Fitting a nanobody to the acidic, greasy face of a VapC toxin

The surface considered here sets two chemical demands side by side. Part of it is oily, built from leucine and phenylalanine side chains, and calls for nonpolar groups that can cover it and push water away. Around that patch lie acidic side chains and exposed stretches of backbone, which call for positive charge and hydrogen bonds. A binder has to meet both demands without placing a charge on the grease or an oily group where it gains nothing.

The target is a VapC family toxin from Sphingomonas, the toxin half of a type II toxin-antitoxin system. The binder is a nanobody, a single antibody domain that makes its contacts mainly through three loops, CDR1, CDR2 and CDR3. Everything said here about structure and binding is inferred by computation, not observed in an experiment. Residues are numbered sequentially along each chain, not by an antibody scheme.

Target sequence: MRILLDTHFLIWLATDDQVLSRAEQRLLKAADTTILLSTISIWELRVKEAAQARRGKTEPALLAGDAITFARLNELPILAPHVDDYAAPLVPPITHTDPFDEMLLVHAQQLGAKLLTRDDRLSGHALAASPV

Starting nanobody sequence: QVQLQESGGGLVQAGGSLRLSCAASGSIYRKLLNGWYRQAPGKQRELVAAIQVIKGIKYANSVKGRFTISRDNAANTVYLQMNSLKPEDTAVYYCNVYVLSRGGRLYEYWGQGTQVTVSS

Computed backbone of the complex, before any changes:
Amino acid sequence: MRILLDTHFLIWLATDDQVLSRAEQRLLKAADTTILLSTISIWELRVKEAAQARRGKTEPALLAGDAITFARLNELPILAPHVDDYAAPLVPPITHTDPFDEMLLVHAQQLGAKLLTRDDRLSGHALAASPV
Amino acid sequence: QVQLQESGGGLVQAGGSLRLSCAASGSIYRKLLNGWYRQAPGKQRELVAAIQVIKGIKYANSVKGRFTISRDNAANTVYLQMNSLKPEDTAVYYCNVYVLSRGGRLYEYWGQGTQVTVSS
Repeated sequence: MRILLDTHFLIWLATDDQVLSRAEQRLLKAADTTILLSTISIWELRVKEAAQARRGKTEPALLAGDAITFARLNELPILAPHVDDYAAPLVPPITHTDPFDEMLLVHAQQLGAKLLTRDDRLSGHALAASPV
Repeated sequence: QVQLQESGGGLVQAGGSLRLSCAASGSIYRKLLNGWYRQAPGKQRELVAAIQVIKGIKYANSVKGRFTISRDNAANTVYLQMNSLKPEDTAVYYCNVYVLSRGGRLYEYWGQGTQVTVSS
């Protein structure tokens, strides 16, 4: 099974993997699971860092550059969408979500993967994985 | 700051065993990765074993089945059990830790190294 991590799961793996449920850990540790990261998540970390700085906060959970280092240390590939993916329709479409989540779903669609997420607005989507 | 103290090295005959320990101390917000590396004379430092967050434990091919990495989180210590030692295992062994700061940065720490010498 191919699993694309959403940005929260990337942060949680780097900061405290005990936040993950037993079902989530079982899914990610399974021998037949391929774990993938998206450059979209790296950009989301960069945006969060800038937003925190504008509010005078200097303690982001994980910096974008250090997320790349973490991924390399743990042999988690970071893949970029193809240029056409940025214009591709999401099937099925979604409503009421931010552009990072939408593009992560599009990237999962292109990769033949499921997006691992806890977002209630996404958990019913055909491309979402939310193990219990 | 984080300090790493290795111990357990020494001289052993081929076929023997040693257990290396790496105790971490200091101001540790989050400890993410633990590894053992080695460097033989005239060679590059190479990975021996690592505890990865998700993929579990990775071993260099040259040590699989002979070495076992383990961790005692209560003691903040990582171990390398080395069995069936060969002369080519002779090297300085270093422990390595990546620590996440509250500011979201990873910092890399290395121990000072412990000599392992395997005589034929």

In the starting model, CDR1 and CDR2 lie over the target's oily patch. The binder's L32 and L33 touch A14 and L73, V53 covers D17, F70 and N74, and K58 pairs with the acid E75. In CDR3, L100 rests on T15, R105 pairs with D66, and L106 covers D66, T69 and F70. This is the first working design.

Trial 1 makes the substitutions L100T + G104I + L106R. The calculation strongly disfavors the set, and the working design stays unchanged. Before the change, L100 covers T15, the backbone of G104 hydrogen-bonds with that of P60 and L63, and L106 sits against T69 and F70. The variant has no reliably modelled placement, so its new contacts cannot be read. A likely problem is R106, which brings a charge to a spot where leucine met an aromatic ring, but the trial does not separate the three.

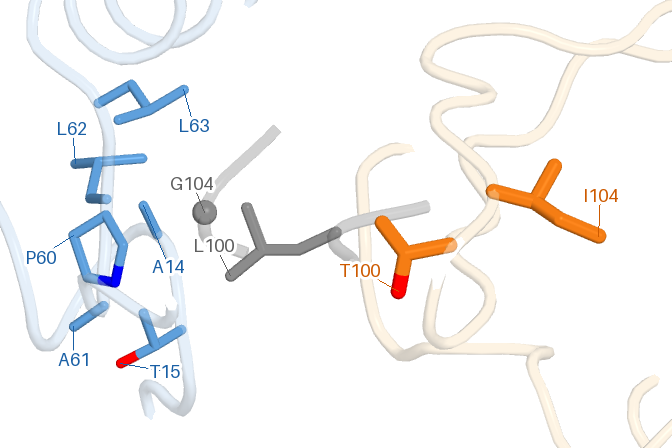
L100T and G104I near target residues T15 and P60 to L63, with the old side chains gray, the new ones orange and the target blue; the variant is laid onto the earlier pose. Here and below, any dashes link polar atoms that lie close in one sampled model; the text counts only contacts that most of the models share.

Trial 2 tests K55H + G103Y on the same starting design. It is a poorer predicted binder, and neither change is kept. The side chain of K55 had bonded to the backbone of T33 and rested on I35; that of H55 bonds to the backbone of N74 instead. At 103, tyrosine comes near P60 and A61 but makes little real contact, perhaps a poor return for so large a side chain. R105 also loses its pairing with D66. The contacts do not show which change matters more.

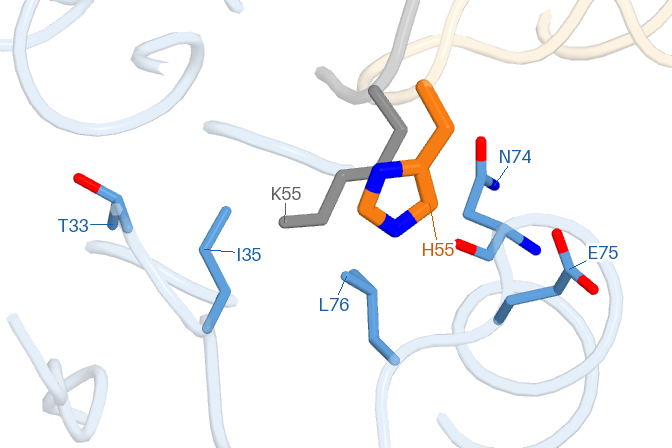
K55H near target residues T33, I35, N74 and E75.

Trial 3 pairs K55S with G104Y. Predicted affinity increases greatly, and both substitutions enter the working design. S55 hydrogen-bonds through its side chain to the backbone of N74. Y104 gives up glycine's backbone bonds to P60 and L63 but covers T15, P60 and A61. An aromatic side chain probably suits this shallow, largely nonpolar stretch, though the pair was not split. Elsewhere, Y29 gains a bond to the backbone of T15, while R105 is again without its partner D66.

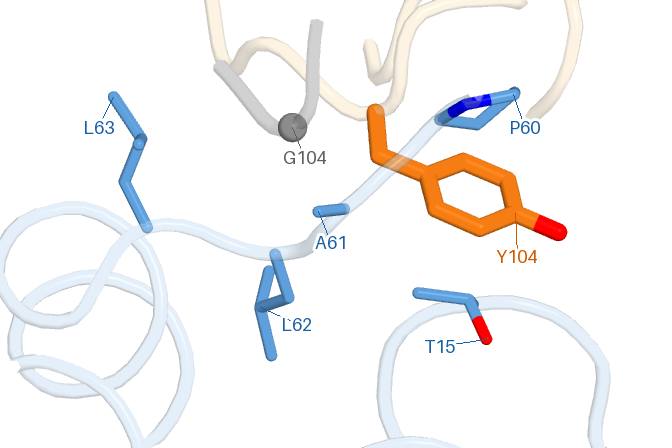
G104Y near target residues T15, P60 and A61.

Trial 4 applies I54L + G103S + L106I. The result is expected to be a stronger binder, so all three are carried forward. L54 moves from F70 and N74 toward L28 and K29 while staying on L13. S103, like the glycine before it, only comes close to P60 and A61. I106 loses a backbone hydrogen bond to D66 but keeps D66 and T69 and adds F70. R105 pairs with D66 once more, and this attraction between opposite charges may contribute to the gain.

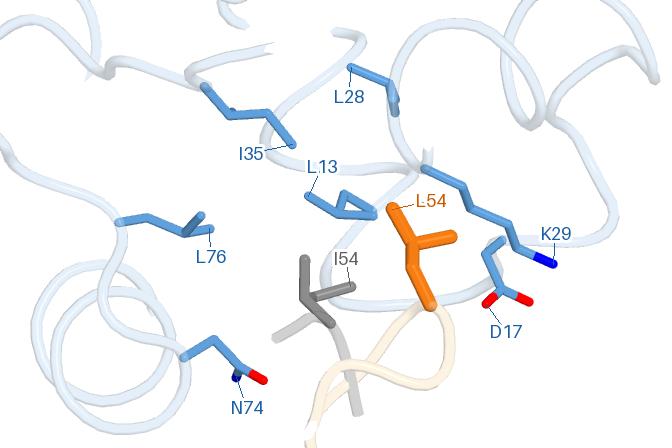
I54L near target residues L13, L28, K29, F70's neighbor N74 and L76.

Trial 5 brings in L100G + R102L + R105K. The calculation disfavors this combination by a wide margin, and it is dropped. L100 had rested on T15, and G100 has no side chain to do so. R102 was only near P60, and L102 does not reach the target. R105 had bonded to the backbone of A61, covered L63 and paired with D66, whereas K105 pairs only with E59. Keeping the positive charge therefore seems not to replace what arginine does here, although the loss at L100 may weigh as much.

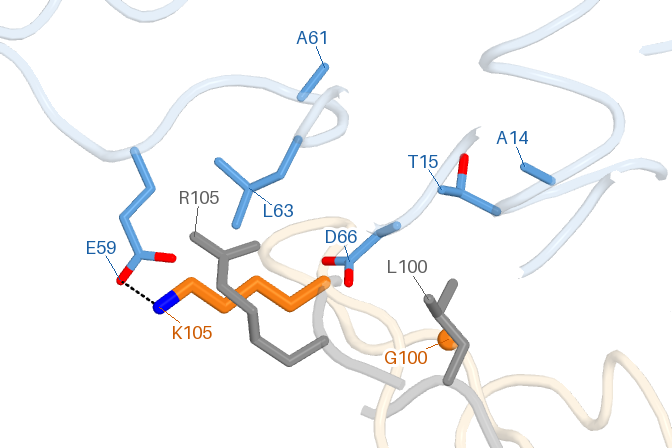
L100G and R105K near target residues T15, E59, A61, L63 and D66.

Trial 6 combines Q52E with Y104I. Predicted affinity decreases, and the working design keeps Q52 and Y104. The glutamine had bonded to the backbone of L73 and to E75 while resting on N74. E52 still touches N74 but now sets one negative charge beside another at E75, which probably repels. I104 stays on P60, A61 and L62 but no longer reaches T15. Either change could carry the cost.

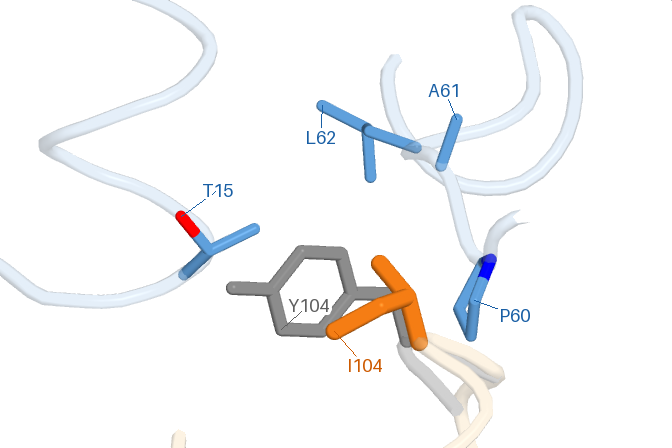
Y104I near target residues T15, P60, A61 and L62.

Trial 7 introduces L32F + L33W + L54A. This is a much poorer predicted binder, and none of it is retained. F32 keeps F70 and adds L73, but loses the backbone hydrogen bond that L32 made to N74. W33 remains on L73, as L33 was. The clearest change is at 54, where leucine had covered L13, L28 and K29 and alanine only comes near N74. Its side chain is probably too small to fill that space.

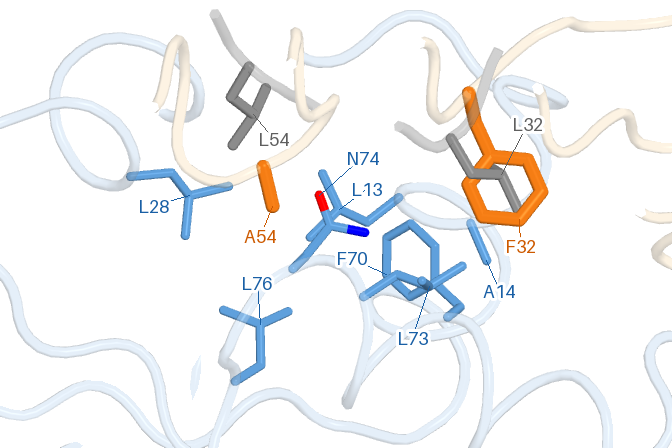
L32F and L54A near target residues L13, L28, F70, L73 and N74.

Trial 8 joins Y98F, L100K and Y104V. The trio is expected to be a far weaker binder and is set aside. F98 still touches L73 and K100 still touches T15, so those two look little changed. V104, however, gives up T15, P60 and L62, keeping A61 and adding E59. Valine offers much less surface than tyrosine, a plausible part of the loss. R30 and R105 also lose bonds to the target's backbone.

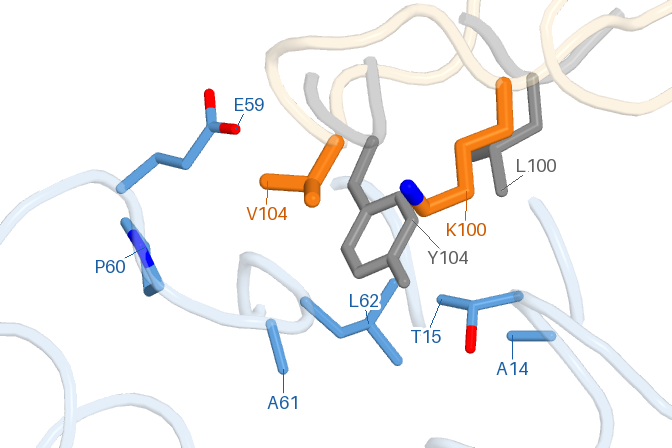
L100K and Y104V near target residues T15, E59, P60, A61 and L62.

Trial 9 tries Y29H + V53Q + I106R. Predicted affinity falls sharply, and the working design is unaltered. Y29 had bonded to the backbone of T15, V53 had covered L13, F70 and N74, and I106 had covered D66, T69 and F70. For the variant, the model settles on no dependable arrangement. Two nonpolar side chains facing F70 have become polar or charged, which probably suits that ring badly, but no single change can be blamed.

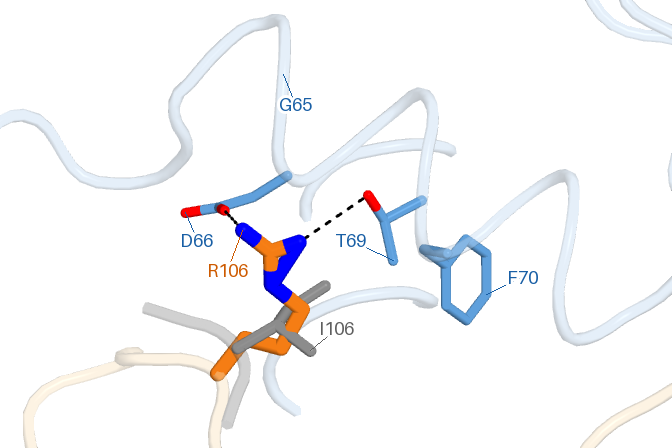
I106R near target residues D66, T69 and F70.

Trial 10 substitutes L32F + V53L + K58H. The calculation disfavors it heavily, so all three positions revert. L53 keeps every contact of V53 and adds L76, yet this does not rescue the set. F32 again exchanges the backbone bond to N74 for contact with L73. K58 had rested against E75, and H58 touches nothing steadily. Histidine is usually mostly uncharged, so it may answer the acid less well than lysine.

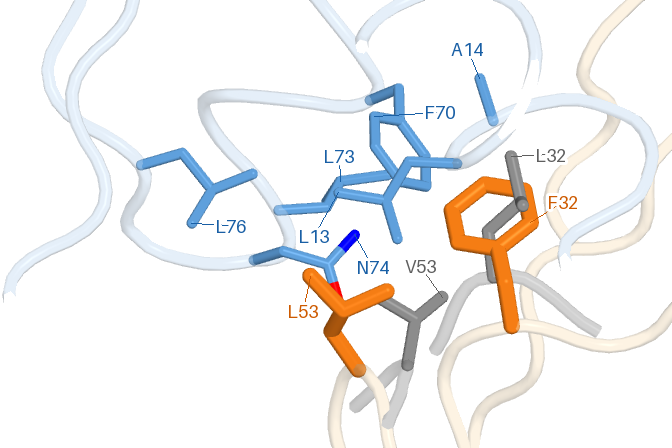
L32F and V53L near target residues L13, F70, L73, N74 and L76.

Trial 11 makes Q52I + L100I. Predicted affinity is about the same, and the working design keeps its glutamine and leucine. I52 loses the side-chain bonds to E75 and the backbone of L73, holding only N74. I100 covers T15 just as L100 did. Perhaps the lost hydrogen bonds were worth little overall, since polar groups must shed water to form them.

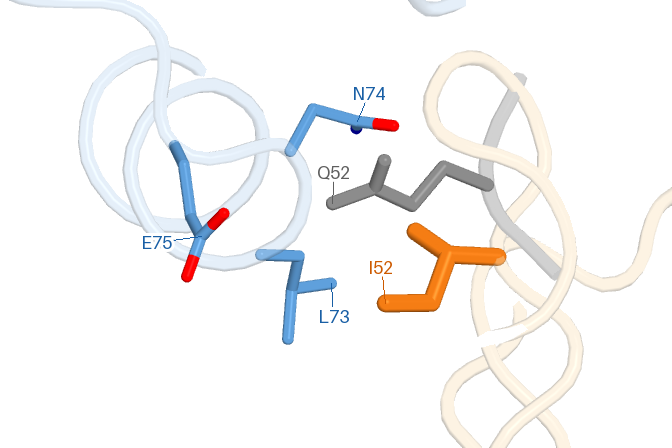
Q52I near target residues L73, N74 and E75.

Trial 12 tests R30H with Y98I. The pair is a far poorer predicted binder and is not adopted. R30 had bonded to the backbone of L13 and A14 and paired with the acid D17, while Y98 had covered L73. No trustworthy placement emerges for the variant. Histidine is shorter than arginine and mostly uncharged, so it is probably a weak partner for D17. The effect of Y98I cannot be separated from it.

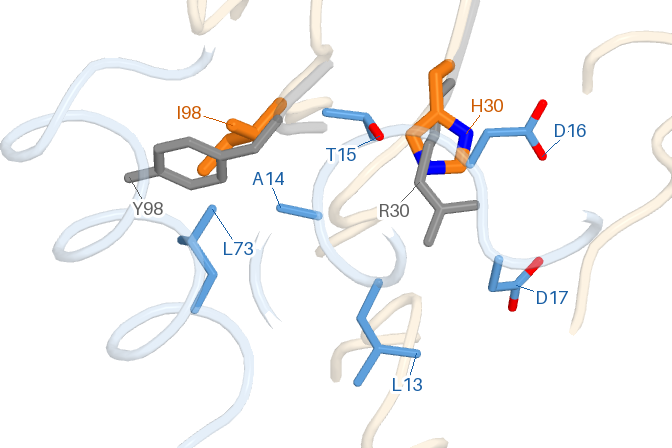
R30H and Y98I near target residues L13, A14, T15, D17 and L73.

Trial 13 applies K31I + Q52I + S55V. The calculation favors the set, and all three join the working design. I52 again trades hydrogen bonds for contact with N74 alone. S55 had touched nothing steadily, whereas V55 covers N74 and E75, and this added nonpolar surface may help. Position 31 meets the target neither before nor after, so the contacts give K31I no visible role. The gain comes despite lost contacts at L33, V53 and K58.

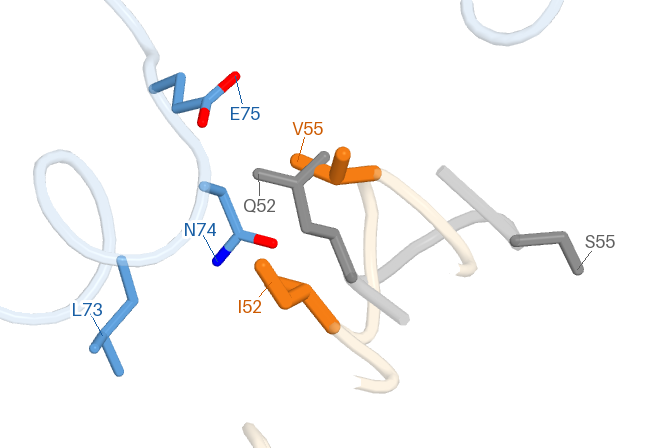
Q52I and S55V near target residues L73, N74 and E75.

Trial 14 combines R30K and R102F. Predicted affinity barely moves, and both arginines stay. K30 bonds to the backbone of T15 instead of L13 and A14, and no longer pairs with D17. It does keep a positive charge in this acidic corner, which may be why little is lost. F102, like R102, only approaches P60. L100 loses its contact with T15.

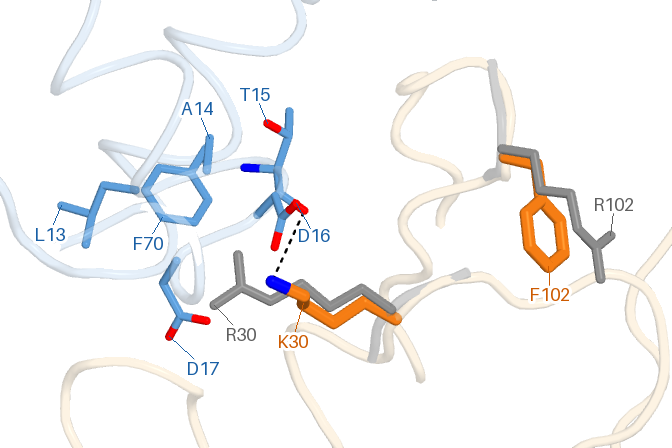
R30K and R102F near target residues L13, A14, T15 and D17.

Trial 15 substitutes L54T + S103D. It is expected to be a much weaker binder, and the working design keeps L54 and S103. By now L54 covers L13, F70 and N74 and makes a backbone hydrogen bond to N74. T54 keeps that bond and adds another to N74, but leaves L13 and F70. The extra polar contact probably does not repay the lost greasy one. D103 sits near P60 and A61 much as serine did, and its share is unknown.

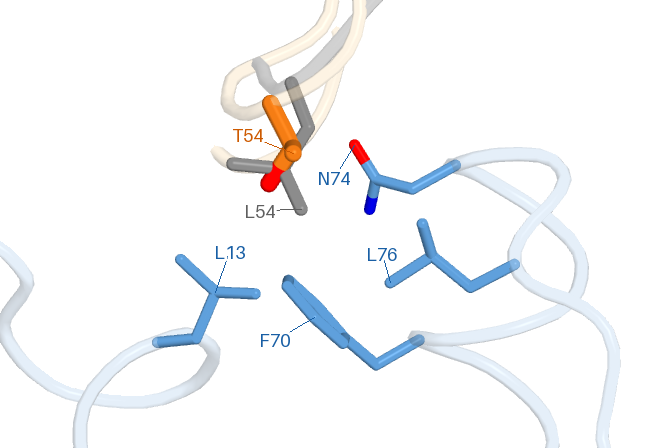
L54T near target residues L13, F70 and N74.

Trial 16 brings together L54V, Y98R and Y104R. Predicted affinity drops steeply, and the set is rejected. V54 keeps all the contacts of L54. R98 holds L73 but loses T69, and R104 still lies on T15, P60 and A61. The contacts alone thus explain little. One plausible cost is replacing two aromatic side chains with charged ones on mostly nonpolar surface.

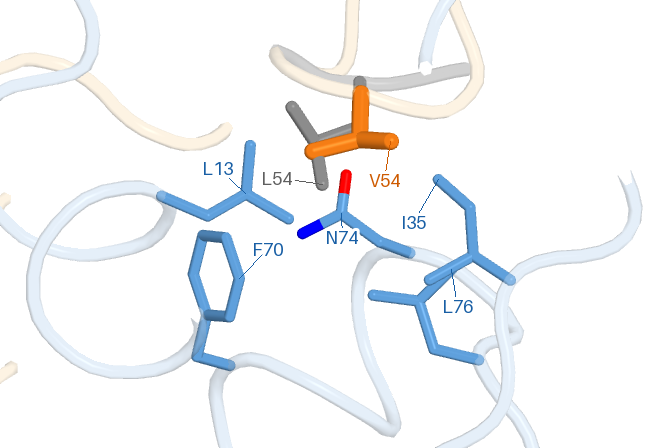
L54V near target residues L13, F70 and N74.

Trial 17 tests L54T + R105F. The calculation disfavors the pair strongly, and the working design stands. The binder shifts to a different pose in which T54 touches nothing steadily and F105 lands on L13, I35, F70 and N74. R105 had covered L63 and paired with D66. An uncharged phenylalanine cannot make that pairing and may be drawn to the oily patch instead, though T54 may also contribute to the shift.

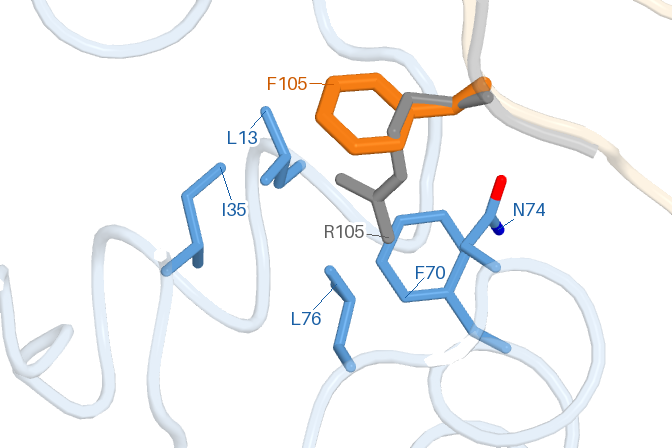
R105F near target residues L13, I35, F70 and N74, with the old binder laid onto the new pose.

The best design overall is the one formed in trial 13. It differs from the start by K31I + Q52I + I54L + K55V + G103S + G104Y + L106I, and is predicted to bind far more strongly.

Final nanobody sequence: QVQLQESGGGLVQAGGSLRLSCAASGSIYRILLNGWYRQAPGKQRELVAAIIVLVGIKYANSVKGRFTISRDNAANTVYLQMNSLKPEDTAVYYCNVYVLSRSYRIYEYWGQGTQVTVSS

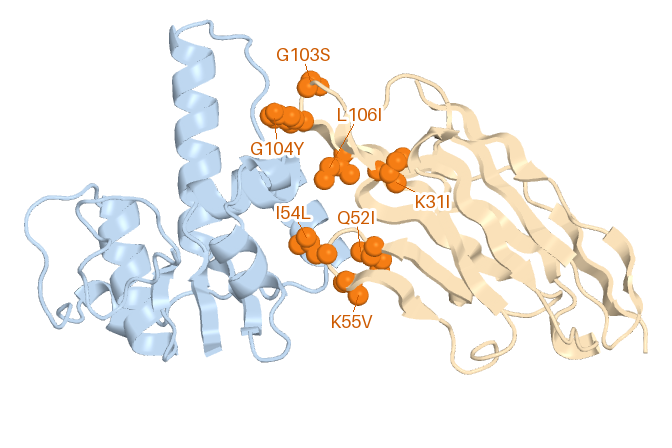
The whole final complex, with the target pale blue, the binder pale orange and the side chains that differ from the start shown as orange spheres.

What this target wants, as far as the predictions show, is a greasy center held by charged edges. They favor a branched nonpolar side chain at 54, over L13 and F70, where leucine serves and alanine and threonine appear only in losing sets. They favor isoleucine or leucine at 106, over T69 and F70, and both sets with arginine there fail. At 104 they favor tyrosine over T15, P60 and A61; isoleucine, valine and arginine all appear in weaker sets. Y98, over L73, is also best left alone, since every set that changes it does badly.

At the edges, the predictions favor positive charge at 30 near D17, where lysine is tolerated, and arginine itself at 105 beside L63 and D66. K58 facing E75 is worth keeping, though only one combined trial tests it. Position 52 accepts isoleucine but probably not a negative charge near E75, and 55 appears to gain from a small nonpolar side chain. What to avoid is charge over F70, side chains too small to cover the oily patch, and polar swaps that win a hydrogen bond by giving up greasy contact. Because every trial changed several residues at once, these remain preferences to test, not settled rules.